# Editing a minibinder against a TetR-type helix-turn-helix protein

The starting design was a 74-residue helical minibinder, set mainly by its fourth helix against the target, an HTH tetR-type domain-containing protein. All structures and binding outcomes here were computed, not measured.

Target sequence: MEAALAEFAEYGVAGARVDRLAKRAGISPGLVYSFFAGKEGLFEAVYEAIVEQTVGAVPIDADDLPGYAGRLHDAAAQHPQVMRFLSWYALERAERAMPEIVARSMADKIAAIEAAQRRGSVTRDKPAGEILALVLALANMWQQHTEDVRQLVTAEQRRTTITDAVRRLITPQEPADG

Starting binder: GKSKITKKEKKELIKLLENKKYDEAIEYAKKVFKRAAGKNPSAKYALKKLESLPESKLKLAKFILLIIIIYGDD

A model of the two together, with the target as the first chain:
Amino acid sequence: MEAALAEFAEYGVAGARVDRLAKRAGISPGLVYSFFAGKEGLFEAVYEAIVEQTVGAVPIDADDLPGYAGRLHDAAAQHPQVMRFLSWYALERAERAMPEIVARSMADKIAAIEAAQRRGSVTRDKPAGEILALVLALANMWQQHTEDVRQLVTAEQRRTTITDAVRRLITPQEPADG
Amino acid sequence: GKSKITKKEKKELIKLLENKKYDEAIEYAKKVFKRAAGKNPSAKYALKKLESLPESKLKLAKFILLIIIIYGDD
């Protein structure tokens, strides 16, 4: 079990303790403090690493945004402690500017969607930024519900809910009759 | 053994970092991540990061510790 993810996933940054994390990892607390500005610095470093790793594992495919959203959903389902960590980060860092490396990653995705809009595979009815925000929200929708709500549909239906919604979102609208 | 960082590899990296043997830690980490990188996306990411830019030994040591803490599961 990843010591930092387990500690932060269970307690958030406010409740996390470096001594518990260090013990779980088999390291001294001093080693943690020698490299990180306390638990807050470690929390931010963990976030940046998770975002970078996710981008590498699930790269955007702007000509297949439904498939991309489905793959993000699949990755989230395989990594529940990562998703708990990200939920804590959203709550505890909601008003902070995103780190520069994350902002660059978002800009790259926007540029890819803009290129797909020029090719005609993604609607031009919305700015690429709105499309990206909606795709990411839809990809993570089932992580935002309680188990009781998730159980209203099958696991397979959860994925198709996402991919179908994204497909409808991005489909170019036919011009009105002139 | 597998595509993950083993418990033995993790303990050796921690020992090197605690003794401030950063050059040795960096070289061993590259070997470990290269072995694991085949089907392990986290190891592939870690290897790319270690090889991508000239960074200070201290920054690379910090990154190695971060990866051990996040992804070096027992």

On binder helix 4, Leu58, Ala61, Lys62 and Leu65 gathered around target Phe35. Binder Leu66 and Ile70 met target Val46, while binder Ile69 lay against target Ala4 and Ile27. To one side, helix 1 placed Ile14 and Glu18 on target Ile27 and Leu31. To the other, helix 3 offered Tyr45 and Lys49 to target Glu52, for a hydrogen bond and a salt bridge respectively.

Each candidate was made from the incumbent, the best design up to that point, and compared with it.

## 1. I14P

Following I14P, the binder was predicted to bind about as tightly as the incumbent. Pro14 rested on target Ile27 as Ile14 had, and binder Glu18 gained a hydrogen bond to target Ser28. Proline usually strains a helix, but its nonpolar ring may have preserved enough contact here. The edit was not kept.

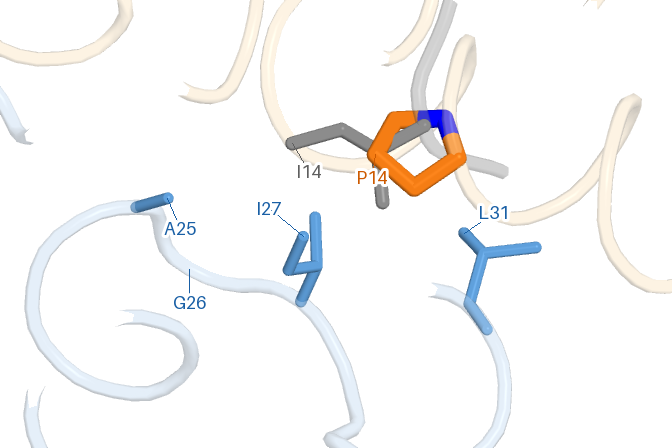
I14P near target Ile27 and Leu31, with the old side chain in gray, the new one in orange and target residues in blue. These views use one predicted model apiece and draw its polar contacts as dashes; the discussion ignores those that don't recur across predictions.

## 2. L17V

L17V produced predicted binding equivalent to the incumbent's. In helix 1, Leu17 had only grazed target Leu31, whereas Val17 packed against target Phe35. A smaller aliphatic side chain apparently served equally well, and the incumbent stayed.

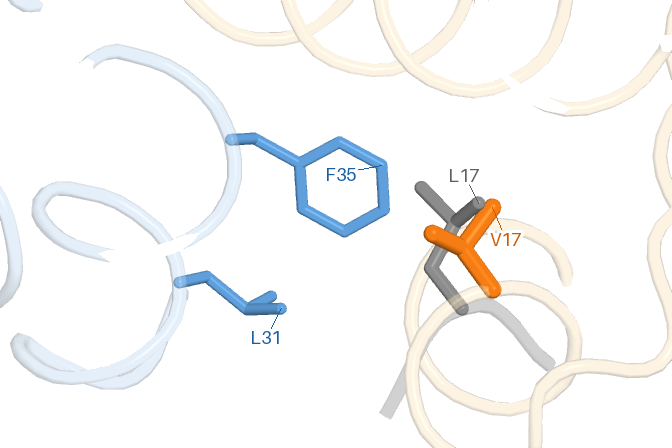
L17V beside target Leu31 and Phe35.

## 3. L66Q

The L66Q candidate was predicted to be an impaired binder. Leu66 had spanned target Phe36, Ala45 and Val46, but Gln66 retained only Phe36. A polar amide probably suited this nonpolar patch poorly, since burying it costs hydrogen bonds to water. Leucine was retained.

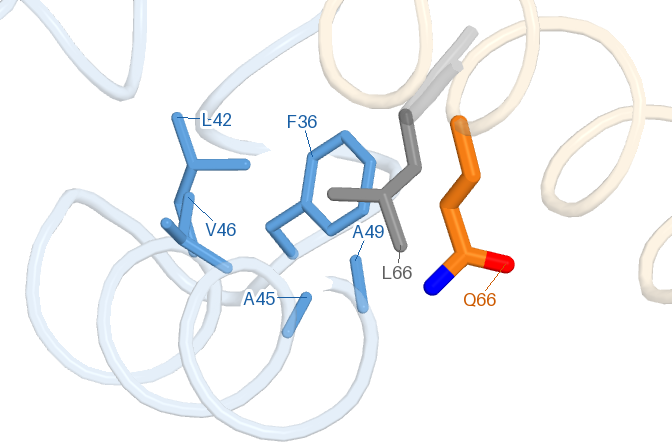
L66Q among target Phe36, Leu42, Ala45, Val46 and Ala49.

## 4. K10H

After K10H, the binder was expected to hold the target more tightly. Both lysine and histidine at this helix 1 position merely brushed target Ala25. Elsewhere, binder Lys49 added packing against target Glu52, but the contacts offered little explanation for the gain. This candidate became the incumbent.

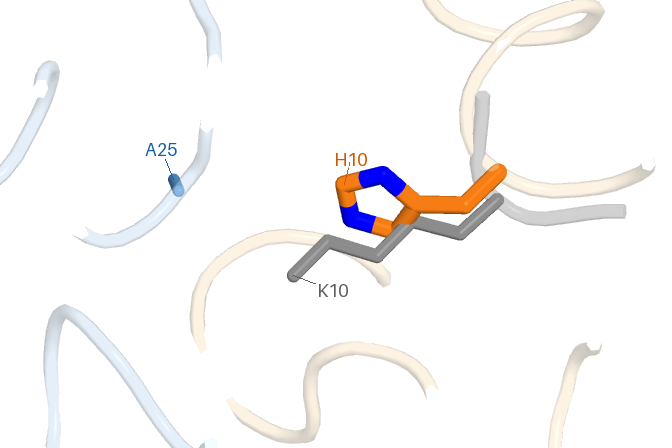
K10H next to target Ala25.

## 5. K62E and Y71K

Together, K62E and Y71K gave looser predicted binding. Glu62 still lay on target Phe35 and Phe36 despite the reversed charge. Lys71 hardly reached target Gln53, to which Tyr71 had hydrogen bonded, and binder Ile69 lost its backbone bond to target Ala3. Either edit could have been responsible, and neither was kept.

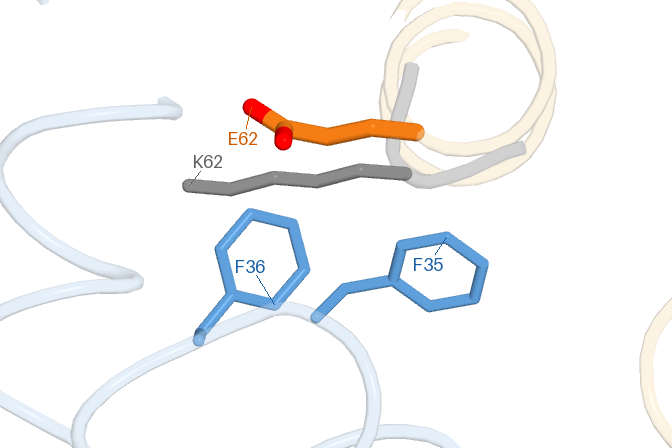
K62E against target Phe35 and Phe36.

## 6. D74N

The D74N candidate was computed to be an equivalent binder. At the C-terminus, Asp74 had made no lasting target contact, while Asn74 touched target Arg24 and hydrogen bonded to its backbone. Binder His10 also bonded to the backbone of target Ala25. These additions brought no clear advantage, so the incumbent stood.

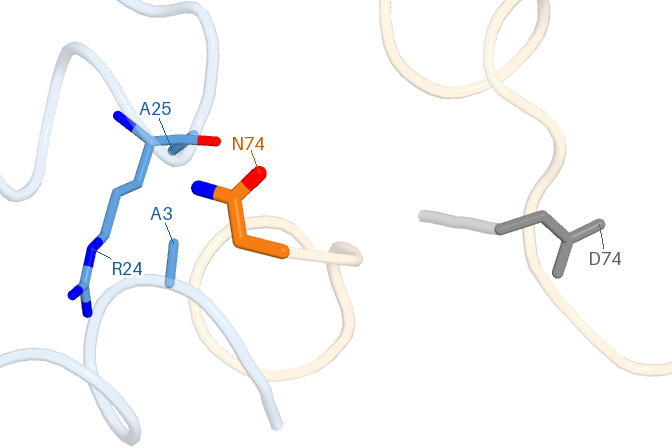
D74N near target Ala3, Arg24 and Ala25, with the old binder laid onto the new pose.

## 7. K4Y and K62R

With K4Y and K62R, the binder was predicted to bind more tightly. Loop position 4 had no stable target contact before or after, and Arg62 covered target Phe35 and Phe36 as lysine had.

The differences lay elsewhere. Binder His10 and Glu18 gained hydrogen bonds to target Ala25 and Ser28, and binder Pro41 settled on target Ala57. Bonds from binder Ser42 and Tyr71 to target Gln53 disappeared, as did the one from binder Ile69 to target Ala3. This comparison could not credit either edit alone, and both joined His10 in the new incumbent.

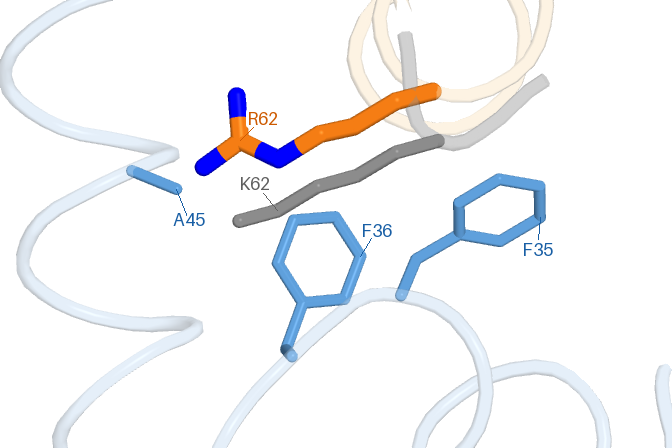
K62R beside target Phe35, Phe36 and Ala45.

## 8. L58Y and L65I

L58Y with L65I left predicted binding about level with the incumbent's. Leu58 had by now only slight contact with target Phe35, whereas Tyr58 packed on it and hydrogen bonded to the backbone of target Ser34. Ile65, as nonpolar as leucine, kept target Leu31, Phe35 and Phe36. The pair was tolerated but not adopted.

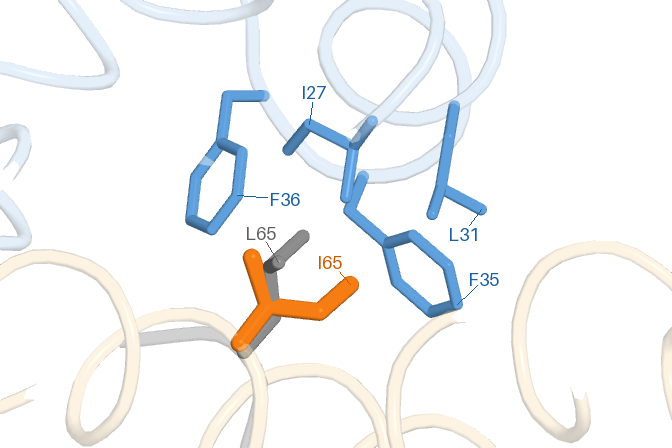
L65I among target Ile27, Leu31, Phe35 and Phe36.

## 9. L17G

The predicted verdict on L17G was a severely impaired binder. In this incumbent, Leu17 packed against target Leu31, which Gly17 scarcely reached. Binder Ser42 also lost its backbone hydrogen bond to target Gln53. Since valine had been tolerated, the likely problem was losing the nonpolar side chain altogether, perhaps compounded by glycine loosening helix 1. The edit was dropped.

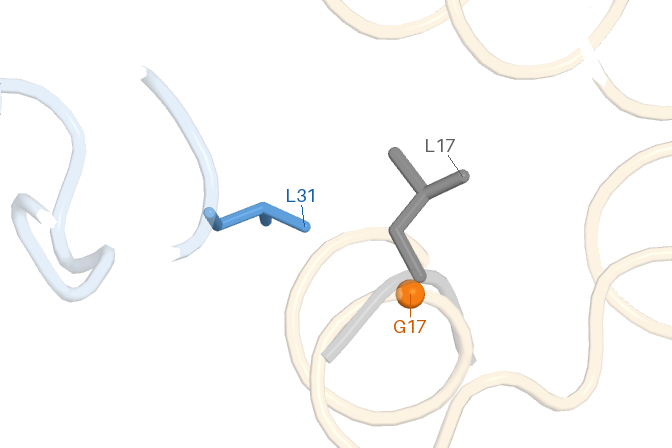
L17G opposite target Leu31.

## 10. L58G and Y71L

Following L58G and Y71L, the binder was expected to bind far less tightly. Position 58 remained at the fringe of target Phe35, but Leu71 gave up the tyrosine's packing on target Gln53 and His79. The binder shifted, losing contacts with target Ser28 and Ala57. A glycine weakening helix 4 and the missing aromatic ring were both plausible causes. Neither edit was kept.

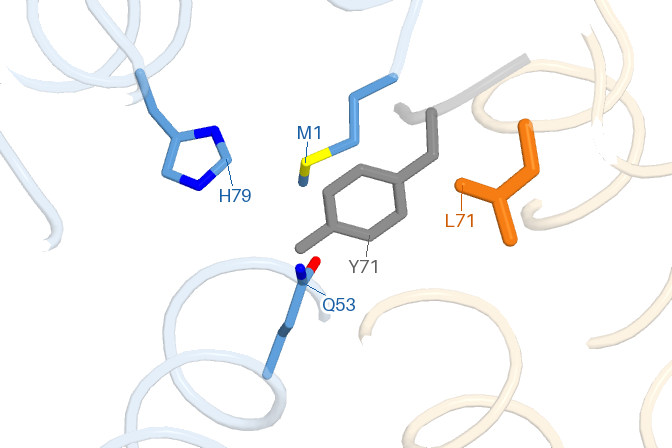
Y71L near target Met1, Gln53 and His79.

## 11. I69A and D74I

I69A and D74I together produced weaker predicted binding. Ile69 had nestled among target Ala4, Leu21 and Leu42, with backbone hydrogen bonds to Ala4 and Leu5. Ala69 kept only the bond to Ala4. Ile74 rested on target Gly26, where Asp74 had just skimmed target Met1. Emptying the nonpolar pocket seemed the likelier cause, though it was not tested alone. The incumbent remained.

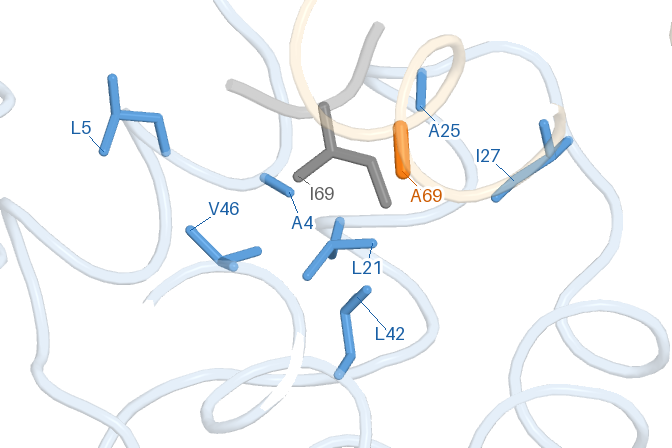
I69A among target Ala4, Leu5, Leu21 and Leu42.

## 12. I70L

The I70L candidate came out as a poorer binder in the predictions. Ile70 had fitted against target Val46, Ala49 and Ile50, but Leu70 held only Val46. Binder contacts with target Ser28 and Ala57 also fell away. Because these side chains are isomers, the result suggested that shape mattered, with isoleucine's branch near the backbone fitting better. Isoleucine stayed.

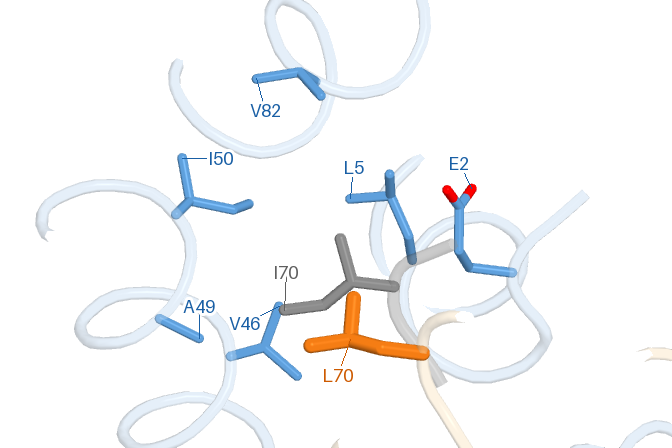
I70L facing target Val46, Ala49 and Ile50.

## 13. R62K

After R62K, predicted binding roughly matched the incumbent's. Both long, basic side chains lay across target Phe35 and Phe36. This reversal suggested that arginine was not essential to the gain in candidate 7, pointing tentatively to Tyr4, although its contacts supplied no reason. Arg62 remained in the incumbent.

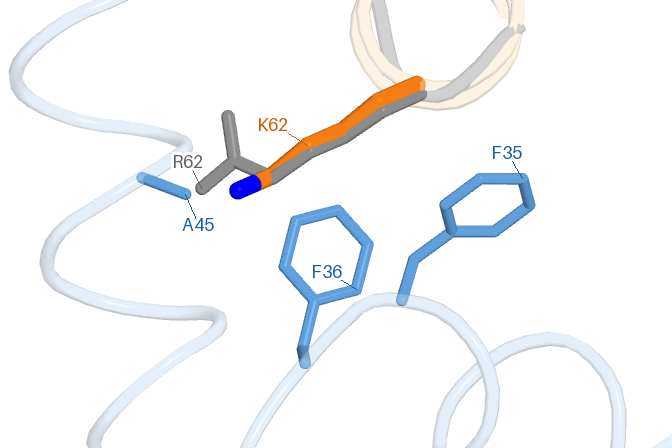
R62K beside target Phe35, Phe36 and Ala45.

## 14. G72Q and D74W

Compared with the incumbent, G72Q with D74W gave looser modelled binding. Gly72 had lightly touched target Glu2 and Ala3, while Gln72 packed on target Met1. Trp74 found no consistent partner. Binder Ile69 lost its backbone bond to target Leu5, and binder Ile67 left target Gln53. Extra bulk in the tail may have disturbed the end of helix 4, and the pair was discarded.

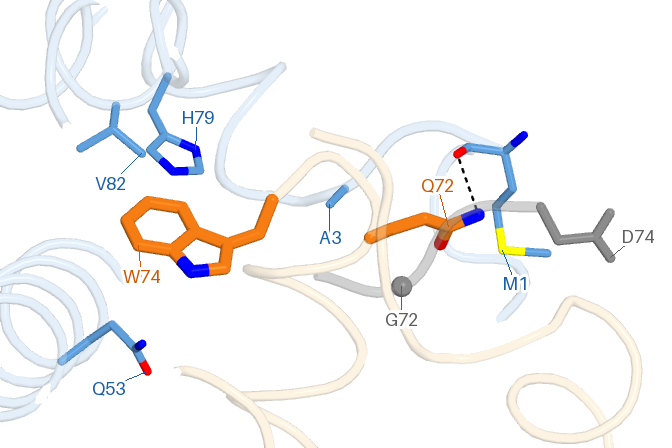
G72Q and D74W near target Met1, Ala3, Gln53 and His79, with the old binder laid onto the new pose.

## 15. L17H and K49L

The candidate carrying L17H and K49L was predicted to be a much poorer binder. His17 still met target Leu31, though with a more polar side chain than leucine. Leu49 touched target Glu52 but could not replace the lysine's salt bridge. The binder moved, and its Leu65 came off target Phe36. The two effects could not be separated, and neither edit was kept.

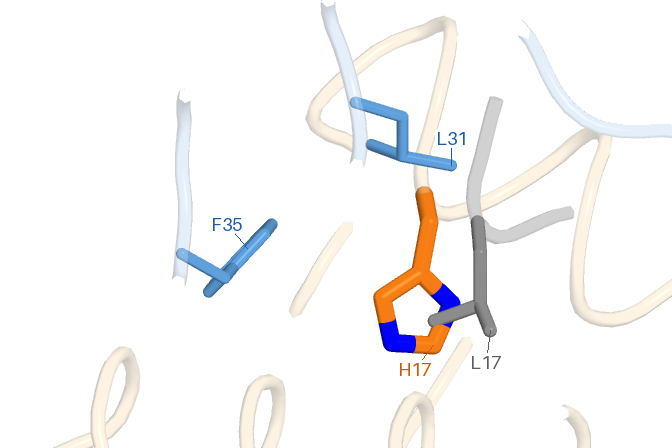
L17H beside target Leu31 and Phe35.

## 16. E18Y and A61V

Following E18Y and A61V, the binder was computed to bind less tightly. Tyr18 reproduced the glutamate's hydrogen bonds to target Ser28 and its packing on target Leu31, and Val61, like alanine, met target Phe35. However, binder Pro41 and Tyr45 left target Ala57 and Gly56. The larger side chains may have nudged helix 3 away indirectly. The incumbent was unchanged.

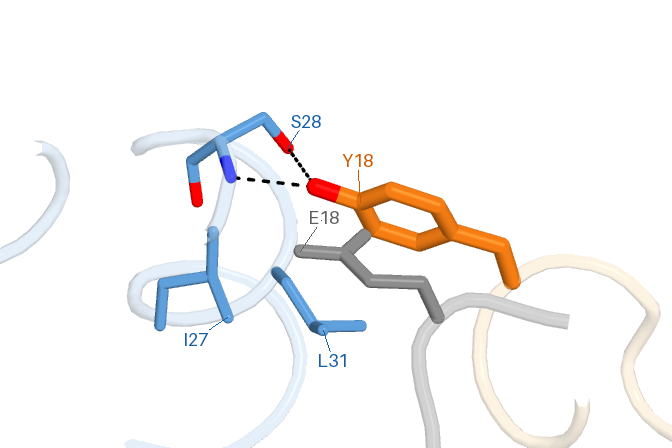
E18Y near target Ile27, Ser28 and Leu31.

## 17. D74N

D74N, now on the background containing Tyr4 and Arg62, produced tighter predicted binding. Asp74 had only brushed target Met1, whereas Asn74 hydrogen bonded to the backbone of target Arg24 and packed on target Ala25. Binder His10 also packed on Ala25, and binder Gly1 formed a backbone bond with target Gln78.

Unlike aspartate, asparagine can donate a side-chain hydrogen bond to a backbone carbonyl. Yet the Arg24 bond had also appeared in candidate 6 without benefit, so the gain seemed to depend on the surrounding design. The edit was kept.

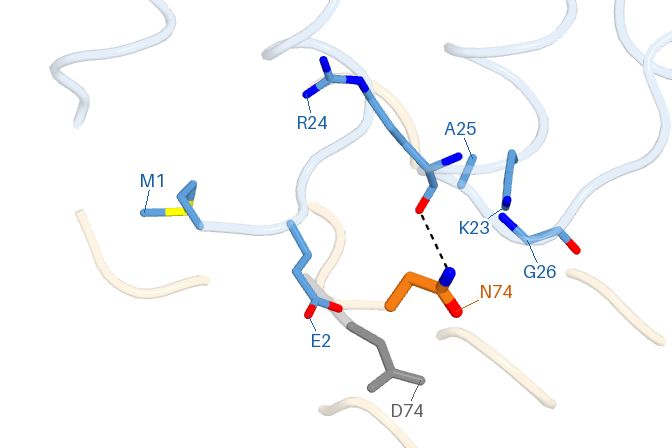
D74N beside target Arg24, Ala25 and Gly26.

## The final design

Candidate 17 was the overall best, carrying K4Y, K10H, K62R and D74N. It was predicted to bind far better than the starting design, with a confidently modelled interface.

Final binder: GKSYITKKEHKELIKLLENKKYDEAIEYAKKVFKRAAGKNPSAKYALKKLESLPESKLKLARFILLIIIIYGDN

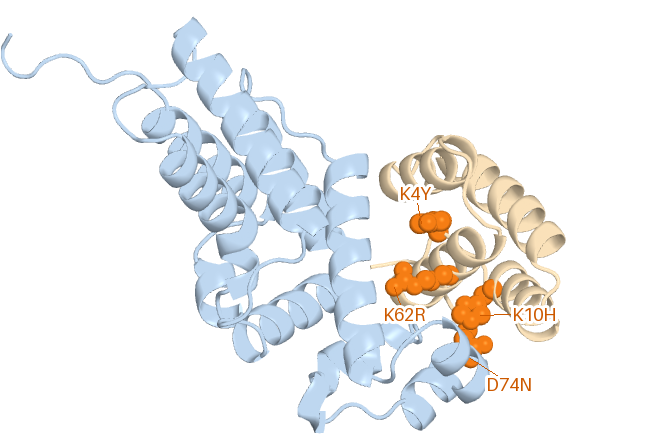
The final complex, with the target in pale blue, the binder in pale orange and side chains that differ from the start as orange spheres.

## What the predictions favored

The predictions favored a closely fitting nonpolar face on binder helix 4. Single edits supported Leu66 over a polar amide against target Phe36, Ala45 and Val46, and Ile70 over leucine against target Val46 and Ile50. Binder position 17 suited leucine or valine near target Leu31 and Phe35. Position 62 accepted lysine or arginine over the target's phenylalanines, and position 65 appeared to accept leucine or isoleucine.

Paired edits gave less certain support for binder Ile69 in the pocket of target Ala4, Leu21 and Leu42, aromatic Tyr71 against target Gln53 and His79, and positively charged Lys49 opposite target Glu52. At the edge, binder His10 and Asn74 were favored near the backbone of target Arg24 and Ala25, the asparagine only in the later background.

The changes to avoid, according to the predictions, were glycine in the contacting helices, polarity or altered branching at the centre of the nonpolar face, and possibly extra bulk in the tail or at positions 18 and 61.